The target was a 4Fe-4S ferredoxin-type domain-containing protein from Candidatus Lokiarchaeota.

Target sequence: MNNKEGTFFSPKMKIVEVCHKCRACVYACPVKAIKWGVGEIIVDRFKCAQYVLKKGECFNCVAECHQGAIALEEYELKDGKIKKK

Starting nanobody, numbered sequentially along the chain: QVQLVESGGGSVQAGGSLRLSCAASGSISNINIRAWFRQAPGKGREGVAVIAPRAYYADAVKGRFTISQDNAKNTLYLQMNSLKPEDTAMYYCAAARRYSREWRKLRPETFNYWGQGTQVTVSS

Here is the predicted structure of the unmutated complex.
């Protein structure tokens, strides 16, 4: 397991009210870090971080959200813990 | 609707600095991409810088210009240092709701909302 650390951008549903619940963001994720929860997305930020820190950046999920309900926010993975910056 | 209003333009001598501001109002909660464009006399509109959420710059301005934003004030900024006469242009603020895989190419057709522009004139 290649555990890169540092800052990364990860999706968060900002505006539930504009979400059409299409699940395009779930299907767009290359590492299946996004699941559909109760009325909004649930993000496994560790899976997301490992992909983004390895690849440099990722926009797959937010690019498929035509309503703009999901935006990228900055997080930090340090000492095995993830904190929103 | 979304309204974008630029300010901070003006005249300055080469080597000088200016800071542009772009205040956003209206239905802005799902604006995800913010950018600056410029248009020099006799030329097409070209991209200068974009935040999404990392900053990317046109080669001509790298190291001299800094894009930033203050989410609390819904305001986008462009700090322009070491200005050159070729930076003379009308500067436009732009915004988009949807992320685009083409946003780093600074294509104007990917932006939904535009300001009226603020003139920047750099004399030698």
């Amino acid at each position: 397991m290649n555990n890169k650390e540092g800052t990364f951008f990860s999706p968060k549903m900002k505006i539930v009210e504009v979400c059409h619940k299409c699940r395009a963001c779930v299907y767009a994720c290359p590492v299946k870090a996004i699941k559909w929860g109760v009325g909004e997305i649930i993000v496994d930020r560790f899976k997301c971080a490992q992909y983004v820190l390895k690849k440099g950046e990722c926009f797959n999920c937010v690019a498929e959200c035509h309503q703009g309900a999901i935006a990228l926010e900055e997080y930090e993975l340090k000492d095995g813990k993830i904190k929103k910056k | 609707q979304v309204q974008l209003v630029e300010s901070g333009g003006g005249s300055v001598q080469a080597g000088g600095s200016l800071r542009l501001s772009c205040a956003a109002s209206g239905s802005i909660s799902n604006i995800n991409i913010r950018a600056w464009f410029r248009q020099a006399p006799g030329k097409g509109r070209e991209g200068v810088a974009v935040i999404a959420p990392r900053a990317y710059y046109a080669d001509a301005v790298k190291g001299r210009f800094t894009i930033s934003q203050d989410n609390a004030k819904n305001t986008l900024y462009l700090q322009m240092n070491s200005l050159k006469p070729e930076d003379t242009a009308m500067y436009y603020c732009a915004a988009a709701r949807r992320y685009s895989r083409e946003w780093r190419k600074l294509r104007p057709e990917t932006f939904n909302y535009w300001g009226q522009g603020t003139q920047v004139t750099v004399s030698s």

All structures and binding outcomes described here were computed, and none was measured.

The first variant changed the binder's Tyr99 to Ser, in CDR3. The starting design had no reliable pose, so the tyrosine's partners were unknown. Against the target, this variant was predicted to perform worse than the running best, the starting design. It could not be placed reliably either, leaving no contacts to explain the result.

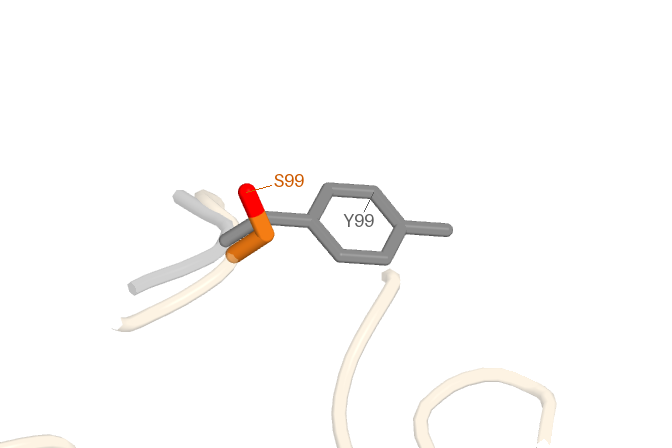
Tyr99 to Ser, with the old binder laid onto the new pose and no target residue close enough to draw; close-ups show old side chains in gray, new ones in orange and target residues in blue. Here and below, any dashes link polar atoms that lie close in one sampled model; the text goes by what most predictions agree on, which may be fewer bonds.

The next substitution was Ile33 to Val, in CDR1, where the contacts were likewise unknown. The binder was predicted to outperform the running best and replaced it. The complex now had a defined pose, yet Val33 made no lasting contact with the target. The smaller side chain may have acted indirectly, by helping the neighboring loops settle.

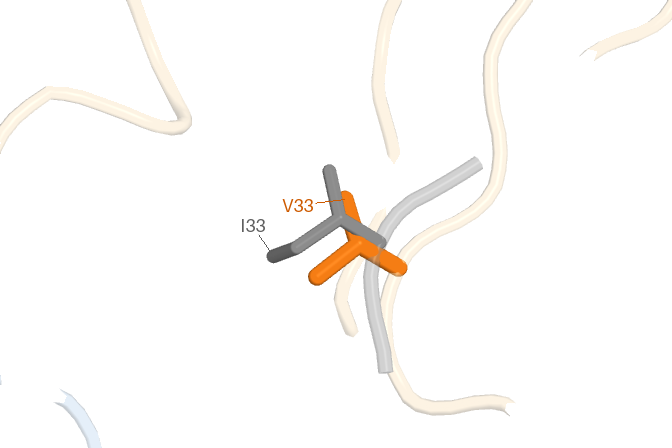
Ile33 to Val, with no target residue close enough to draw.

Tyr56 to Arg, in CDR2, was combined with Arg98 to Pro, in CDR3. The tyrosine had hydrogen-bonded to target Glu57, while the arginine had bonded to the backbone of target Ala63 and rested against target His66. For predicted binding, the pair was highly detrimental, and no reliable pose remained. Proline cannot donate a hydrogen bond and may also have distorted the loop, but the two effects could not be separated.

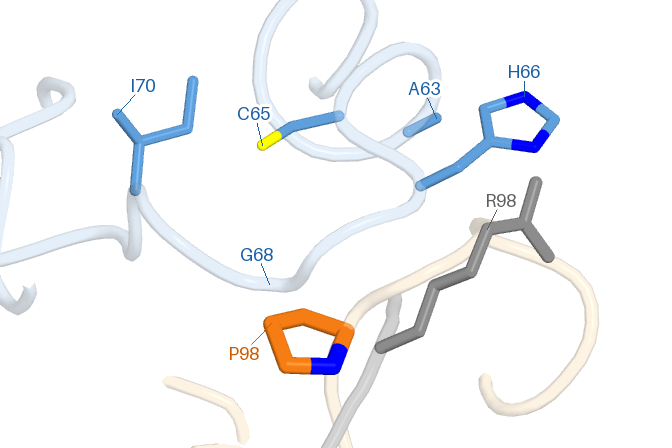
Arg98 to Pro, laid onto the earlier design's pose, near target Ala63, Cys65 and His66.

Another variant changed Asn32 to Phe. This CDR1 asparagine had hydrogen-bonded to the target's Lys14 and Gly68 backbone and lain against its Ala71. Carrying the substitution, the modelled complex appeared far less stable than the running best and lost its defined pose. A phenyl ring cannot replace an amide's hydrogen bonds, and it probably crowded the site as well.

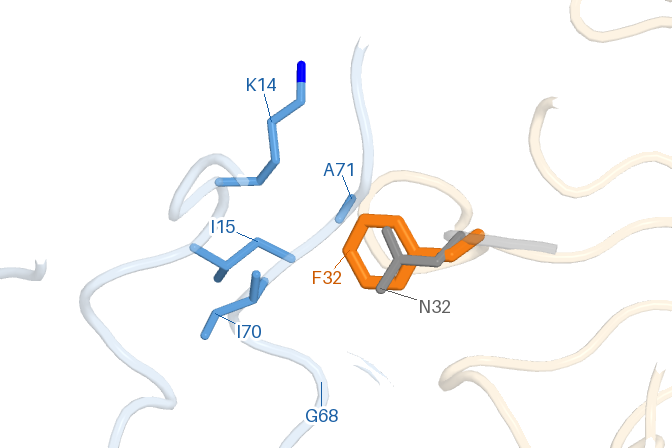
Asn32 to Phe, near target Lys14, Gly68 and Ala71.

In CDR2, Arg54 to Phe replaced a residue that had packed against target Phe9, bonded to the backbone of target Gly56 and formed a salt bridge with target Glu57. The variant was predicted to be affinity-lowering, and its placement was uncertain. Phenylalanine offered a surface for packing but presumably could not stand in for arginine's polar tip.

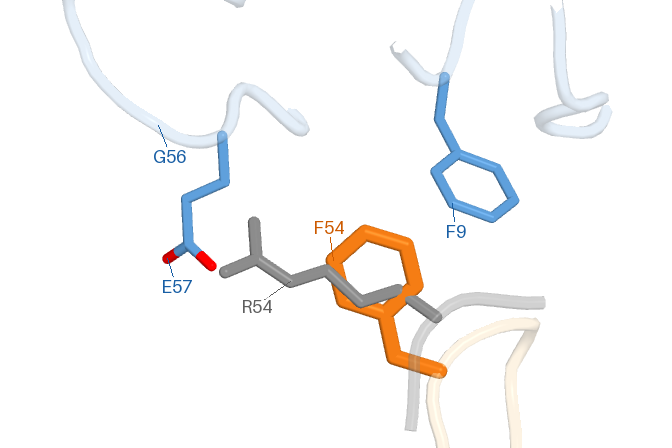
Arg54 to Phe, near target Phe9, Gly56 and Glu57.

Tyr99 to Leu followed. In the running best, the tyrosine lay against the target's Val62, Ala71 and Leu72 and hydrogen-bonded to the Leu72 backbone. This variant was predicted to perform far worse, with no dependable pose. Since serine had also fared poorly, the site seemed to favor a large ring and a hydroxyl together, more than a small polar or purely aliphatic side chain.

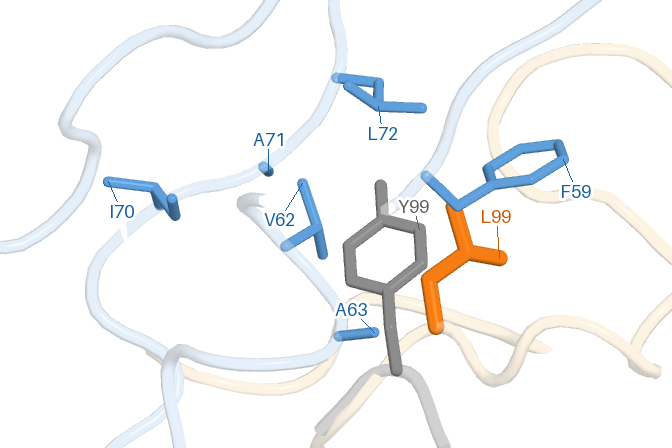
Tyr99 to Leu, near target Val62, Ala71 and Leu72.

Arg97 to Ile altered a CDR3 residue that had only grazed target Gln67 and Gly68. The binder was expected to outperform the running best, and the substitution was kept. Ile97 packed against target Gln67, and the binder's Asn30 gained a hydrogen bond to that residue's backbone and contact with target Gly68. The binder's Tyr99 also reached target Phe59.

In exchange, the binder lost Arg54's salt bridge, Asn32's packing against target Ala71 and Arg104's contact with target Phe59. A compact hydrophobic side chain probably fitted this target loop better than a long, charged one with no acidic partner.

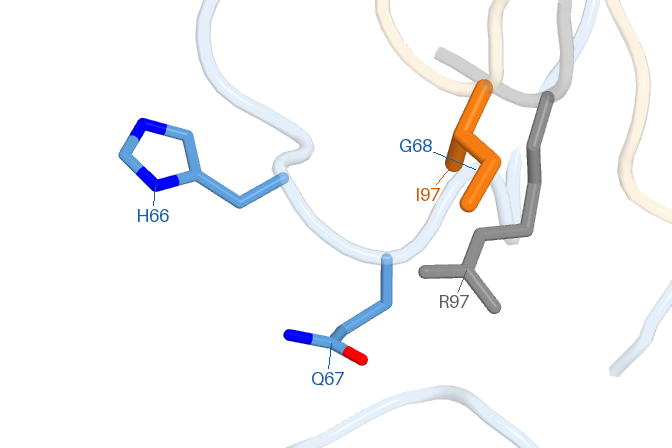
Arg97 to Ile, near target His66, Gln67 and Gly68.

Arg54 to Tyr was paired with Arg101 to Asn. Arg54 had retained its contacts with the target's Phe9 and Gly56. Arg101, in CDR3, had lain along a target helix, hydrogen-bonding to its Asn60, packing against its Ala63 and Glu64, and forming a salt bridge with the latter. The combination was detrimental to predicted binding.

Tyr54 packed against target Phe9, Glu57 and Phe59 but lacked the backbone bond, and Asn101 merely brushed target Ala63. The binder's Asn30 and Asn32 also lost their hold on the target's Gln67–Gly68 loop. The extra packing apparently did not repay the lost polar contacts, though neither substitution could be blamed alone.

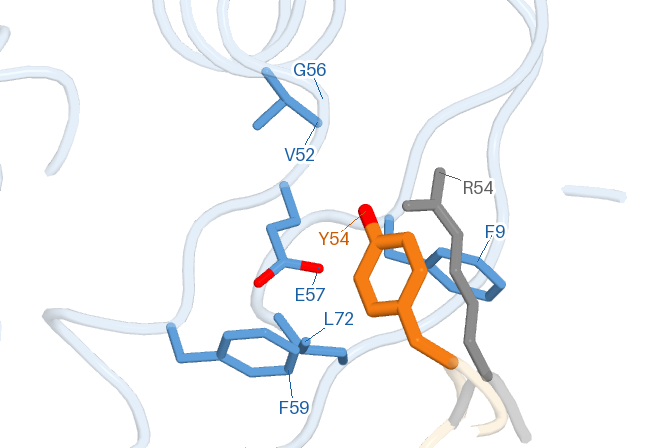
Arg54 to Tyr, near target Phe9, Gly56, Glu57 and Phe59.

Asn32 to Leu replaced the amide, then bonded to the backbone of target Gly68, with a hydrocarbon of similar size. The computed complex appeared much less stable than the running best and had no well-defined arrangement. This suggested that polarity mattered here even when little bulk was added.

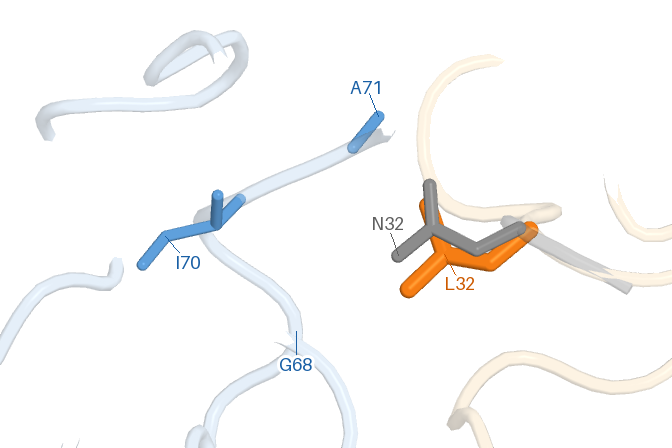
Asn32 to Leu, near target Gly68, Ile70 and Ala71.

Ser100 to Thr and Arg101 to Pro changed adjacent CDR3 residues. The serine had only skimmed target Phe59, whereas the arginine had engaged the target's Asn60, Ala63 and Glu64. The variant was computed to be affinity-lowering. Thr100 made no persistent contact, Pro101 scarcely reached target Ala63, and the binder's Tyr99 left target Phe59. Losing the arginine's hydrogen bond and salt bridge was a plausible cause, although it was not tested separately.

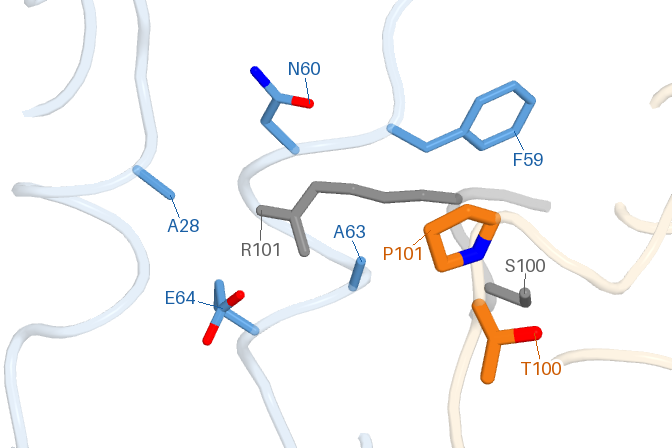
Ser100 to Thr and Arg101 to Pro, near target Phe59, Asn60, Ala63 and Glu64.

Pro53 to Arg altered a CDR2 residue nestled against target Phe9 and Leu72. Against the target, the variant was predicted to perform far worse than the running best, and it could not be positioned with confidence. A long, charged side chain was probably a poor match for this hydrophobic patch, and the loop also lost proline's rigidity.

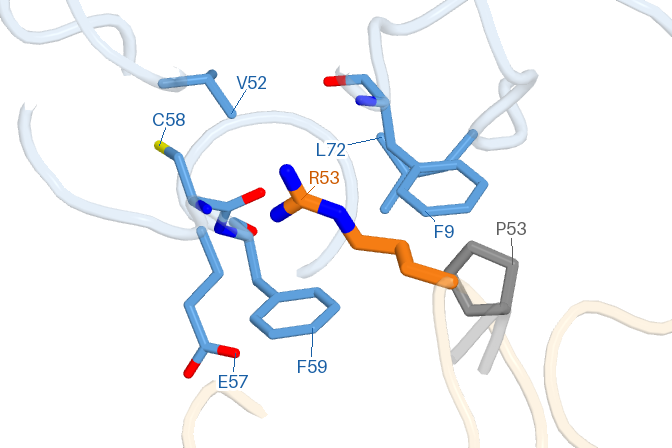
Pro53 to Arg, laid onto the earlier design's pose, near target Phe9, Phe59 and Leu72.

Arg54 to Asn came together with Ile97 to Gln. The arginine had touched the target's Phe9 and Gly56, and the isoleucine its Gln67. The binder was predicted to underperform the running best by a wide margin, with no reliable pose. Asparagine may have been too short to span the arginine's partners, and glutamine less suited to packing, but their shares were unknown.

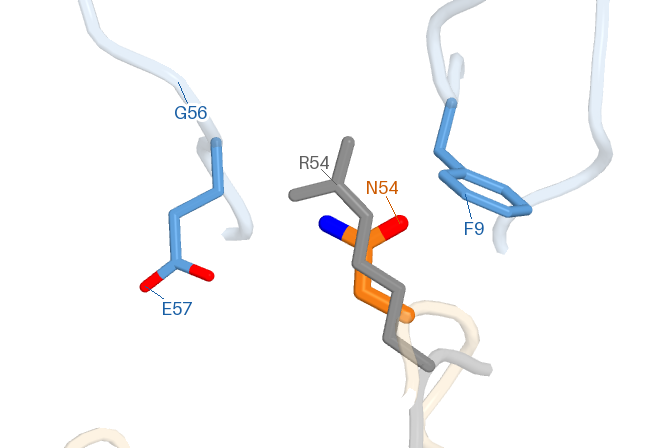
Arg54 to Asn, near target Phe9, Gly56 and Glu57.

Pro53 to Thr placed a small polar residue where proline had met target Phe9 and Leu72. For modelled binding, the substitution was detrimental. Thr53 kept those contacts, and the binder's Arg54 regained its salt bridge with target Glu57. However, Arg54, Ile97 and Tyr99 lost their packing against the target's Phe9, Gln67 and Phe59, respectively. Proline's value may therefore have lain partly in shaping the loop and seating the binder.

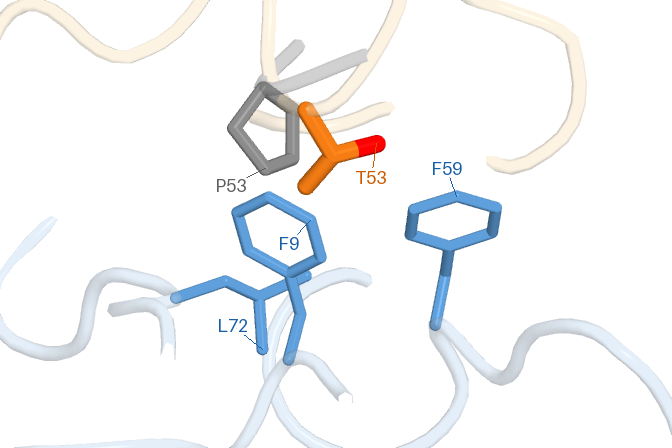
Pro53 to Thr, near target Phe9, Phe59 and Leu72.

Ser29 to Asp, in CDR1, was combined with Trp103 to Pro, in CDR3. The serine had made glancing contact with target Ile15, and the tryptophan had packed against target Phe59. Carrying both, the predicted complex appeared far more stable, and this variant became the running best.

The backbones of the binder's Asp29 and Ile31 now hydrogen-bonded to target Lys14. Pro103 still packed against target Phe59, although the binder's Tyr99 no longer did. The negative charge may have helped draw CDR1 toward the lysine, and proline may have stiffened CDR3, but neither could be credited alone.

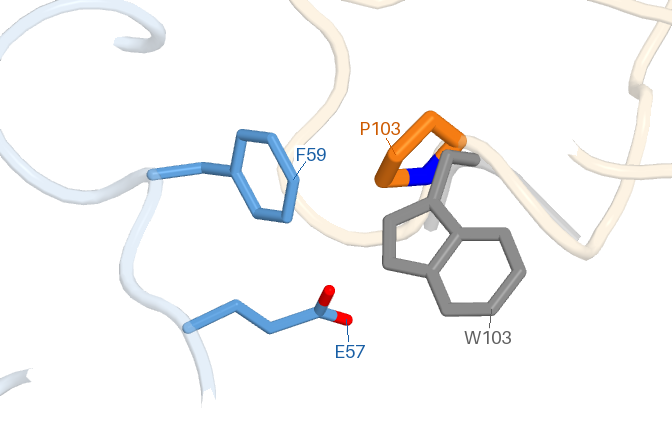
Trp103 to Pro, near target Glu57 and Phe59.

Pro53 to Ile and Pro103 to Leu replaced one proline lying against target Phe9 and Leu72 and another against target Phe59. The variant was predicted to be strongly affinity-lowering. Both new residues kept that packing, the binder's Ile53 and Tyr99 reached target Phe59, and its Arg101 gained a bond to the backbone of target Asn60. Yet the binder's Arg54 lost the target's Phe9 and Gly56, and its Ile31 lost the bond to target Lys14. Larger, less constrained residues may have shifted the loops at the expense of these contacts.

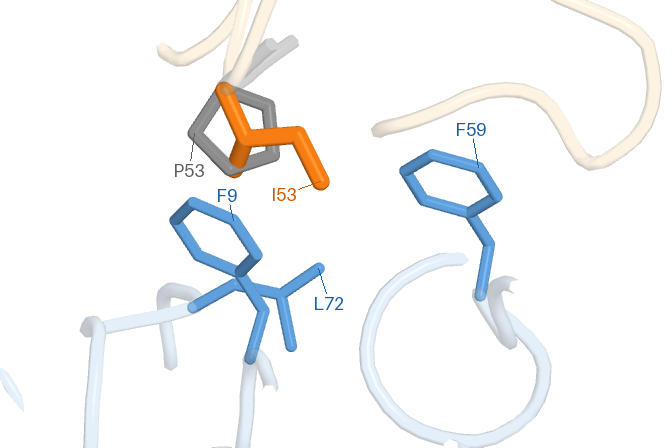
Pro53 to Ile, near target Phe9, Phe59 and Leu72.

Arg54 to Ile was joined by Arg104 to Asn. The former arginine had contacted target Phe9 and Gly56, and the latter, in CDR3, had formed a salt bridge with target Glu57. The variant was expected to perform worse than the running best. Ile54 kept only the packing against target Phe9, and Asn104 had no stable partner. The binder's Tyr99 regained target Phe59, while its Arg101 slipped off target Ala63. Removing both positive charges near target Glu57, along with their polar bonds, probably contributed to the decline.

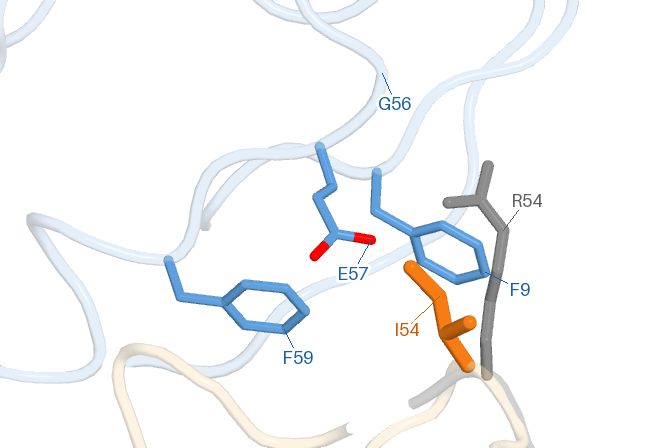
Arg54 to Ile, near target Phe9, Gly56, Glu57 and Phe59.

Asn32 to Trp replaced the residue that hydrogen-bonded to the target's Lys14 and Gly68 backbone. The binder was predicted to underperform the running best severely, and no trustworthy pose emerged. As with phenylalanine and leucine, a largely hydrophobic side chain seemed unable to do the work of the small amide.

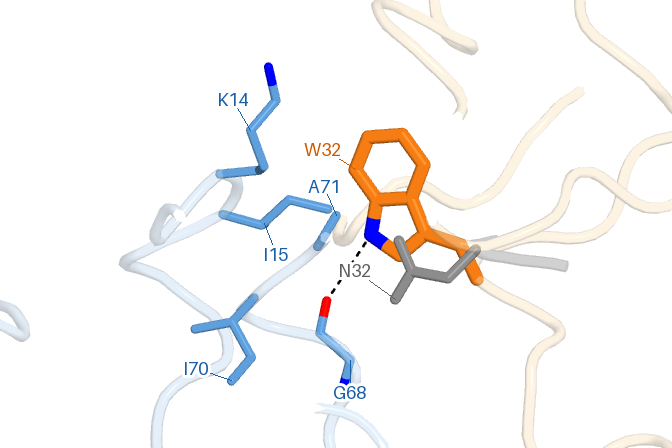
Asn32 to Trp, near target Lys14, Ile15 and Gly68.

The best design overall carried Ser29 to Asp, Ile33 to Val, Arg97 to Ile and Trp103 to Pro. It was predicted to bind far better than the starting nanobody, with a confidently modelled interface.

Final sequence: QVQLVESGGGSVQAGGSLRLSCAASGSIDNINVRAWFRQAPGKGREGVAVIAPRAYYADAVKGRFTISQDNAKNTLYLQMNSLKPEDTAMYYCAAAIRYSREPRKLRPETFNYWGQGTQVTVSS

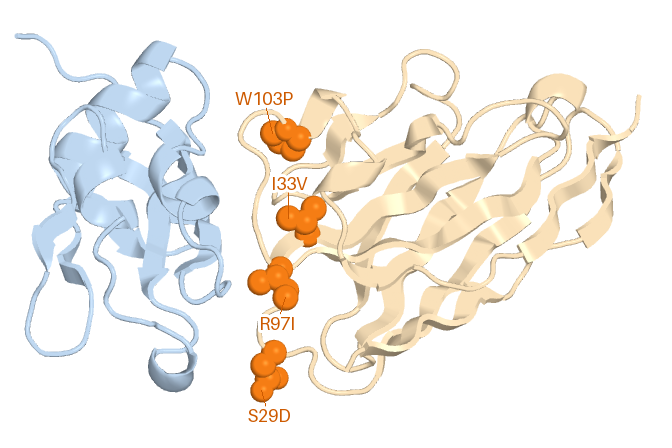
The whole final complex, with the target in pale blue, the binder in pale orange and the side chains that differ from the start as orange spheres.

The predictions favored a binder that met this target's exposed backbone with polar groups and its hydrophobic patches with closely fitting side chains. In CDR1, that meant a small amide at position 32 for target Lys14 and Gly68, Asn30 against the target's Gln67–Gly68 loop, and the backbone of positions 29 and 31 bonded to target Lys14. Behind these contacts, valine was preferred to isoleucine at 33. In CDR2, the predictions favored a compact, rigid proline at 53 against target Phe9 and Leu72, and an arginine at 54 able both to pack and to bond to the backbone of target Gly56. In CDR3, they favored isoleucine at 97 against target Gln67, and tyrosine at 99 for the target's Val62, Ala71 and Leu72.

Other preferences rested on paired substitutions and were less certain. These were Asp29, Pro103 against target Phe59, Arg98 at target Ala63 and His66, Arg101 at target Asn60 and Glu64, and Tyr56 and Arg104 at target Glu57. The predictions argued against hydrophobic residues at 32, replacing Pro53 or Tyr99, and giving up the arginines' hydrogen bonds and salt bridges merely to gain hydrophobic contact.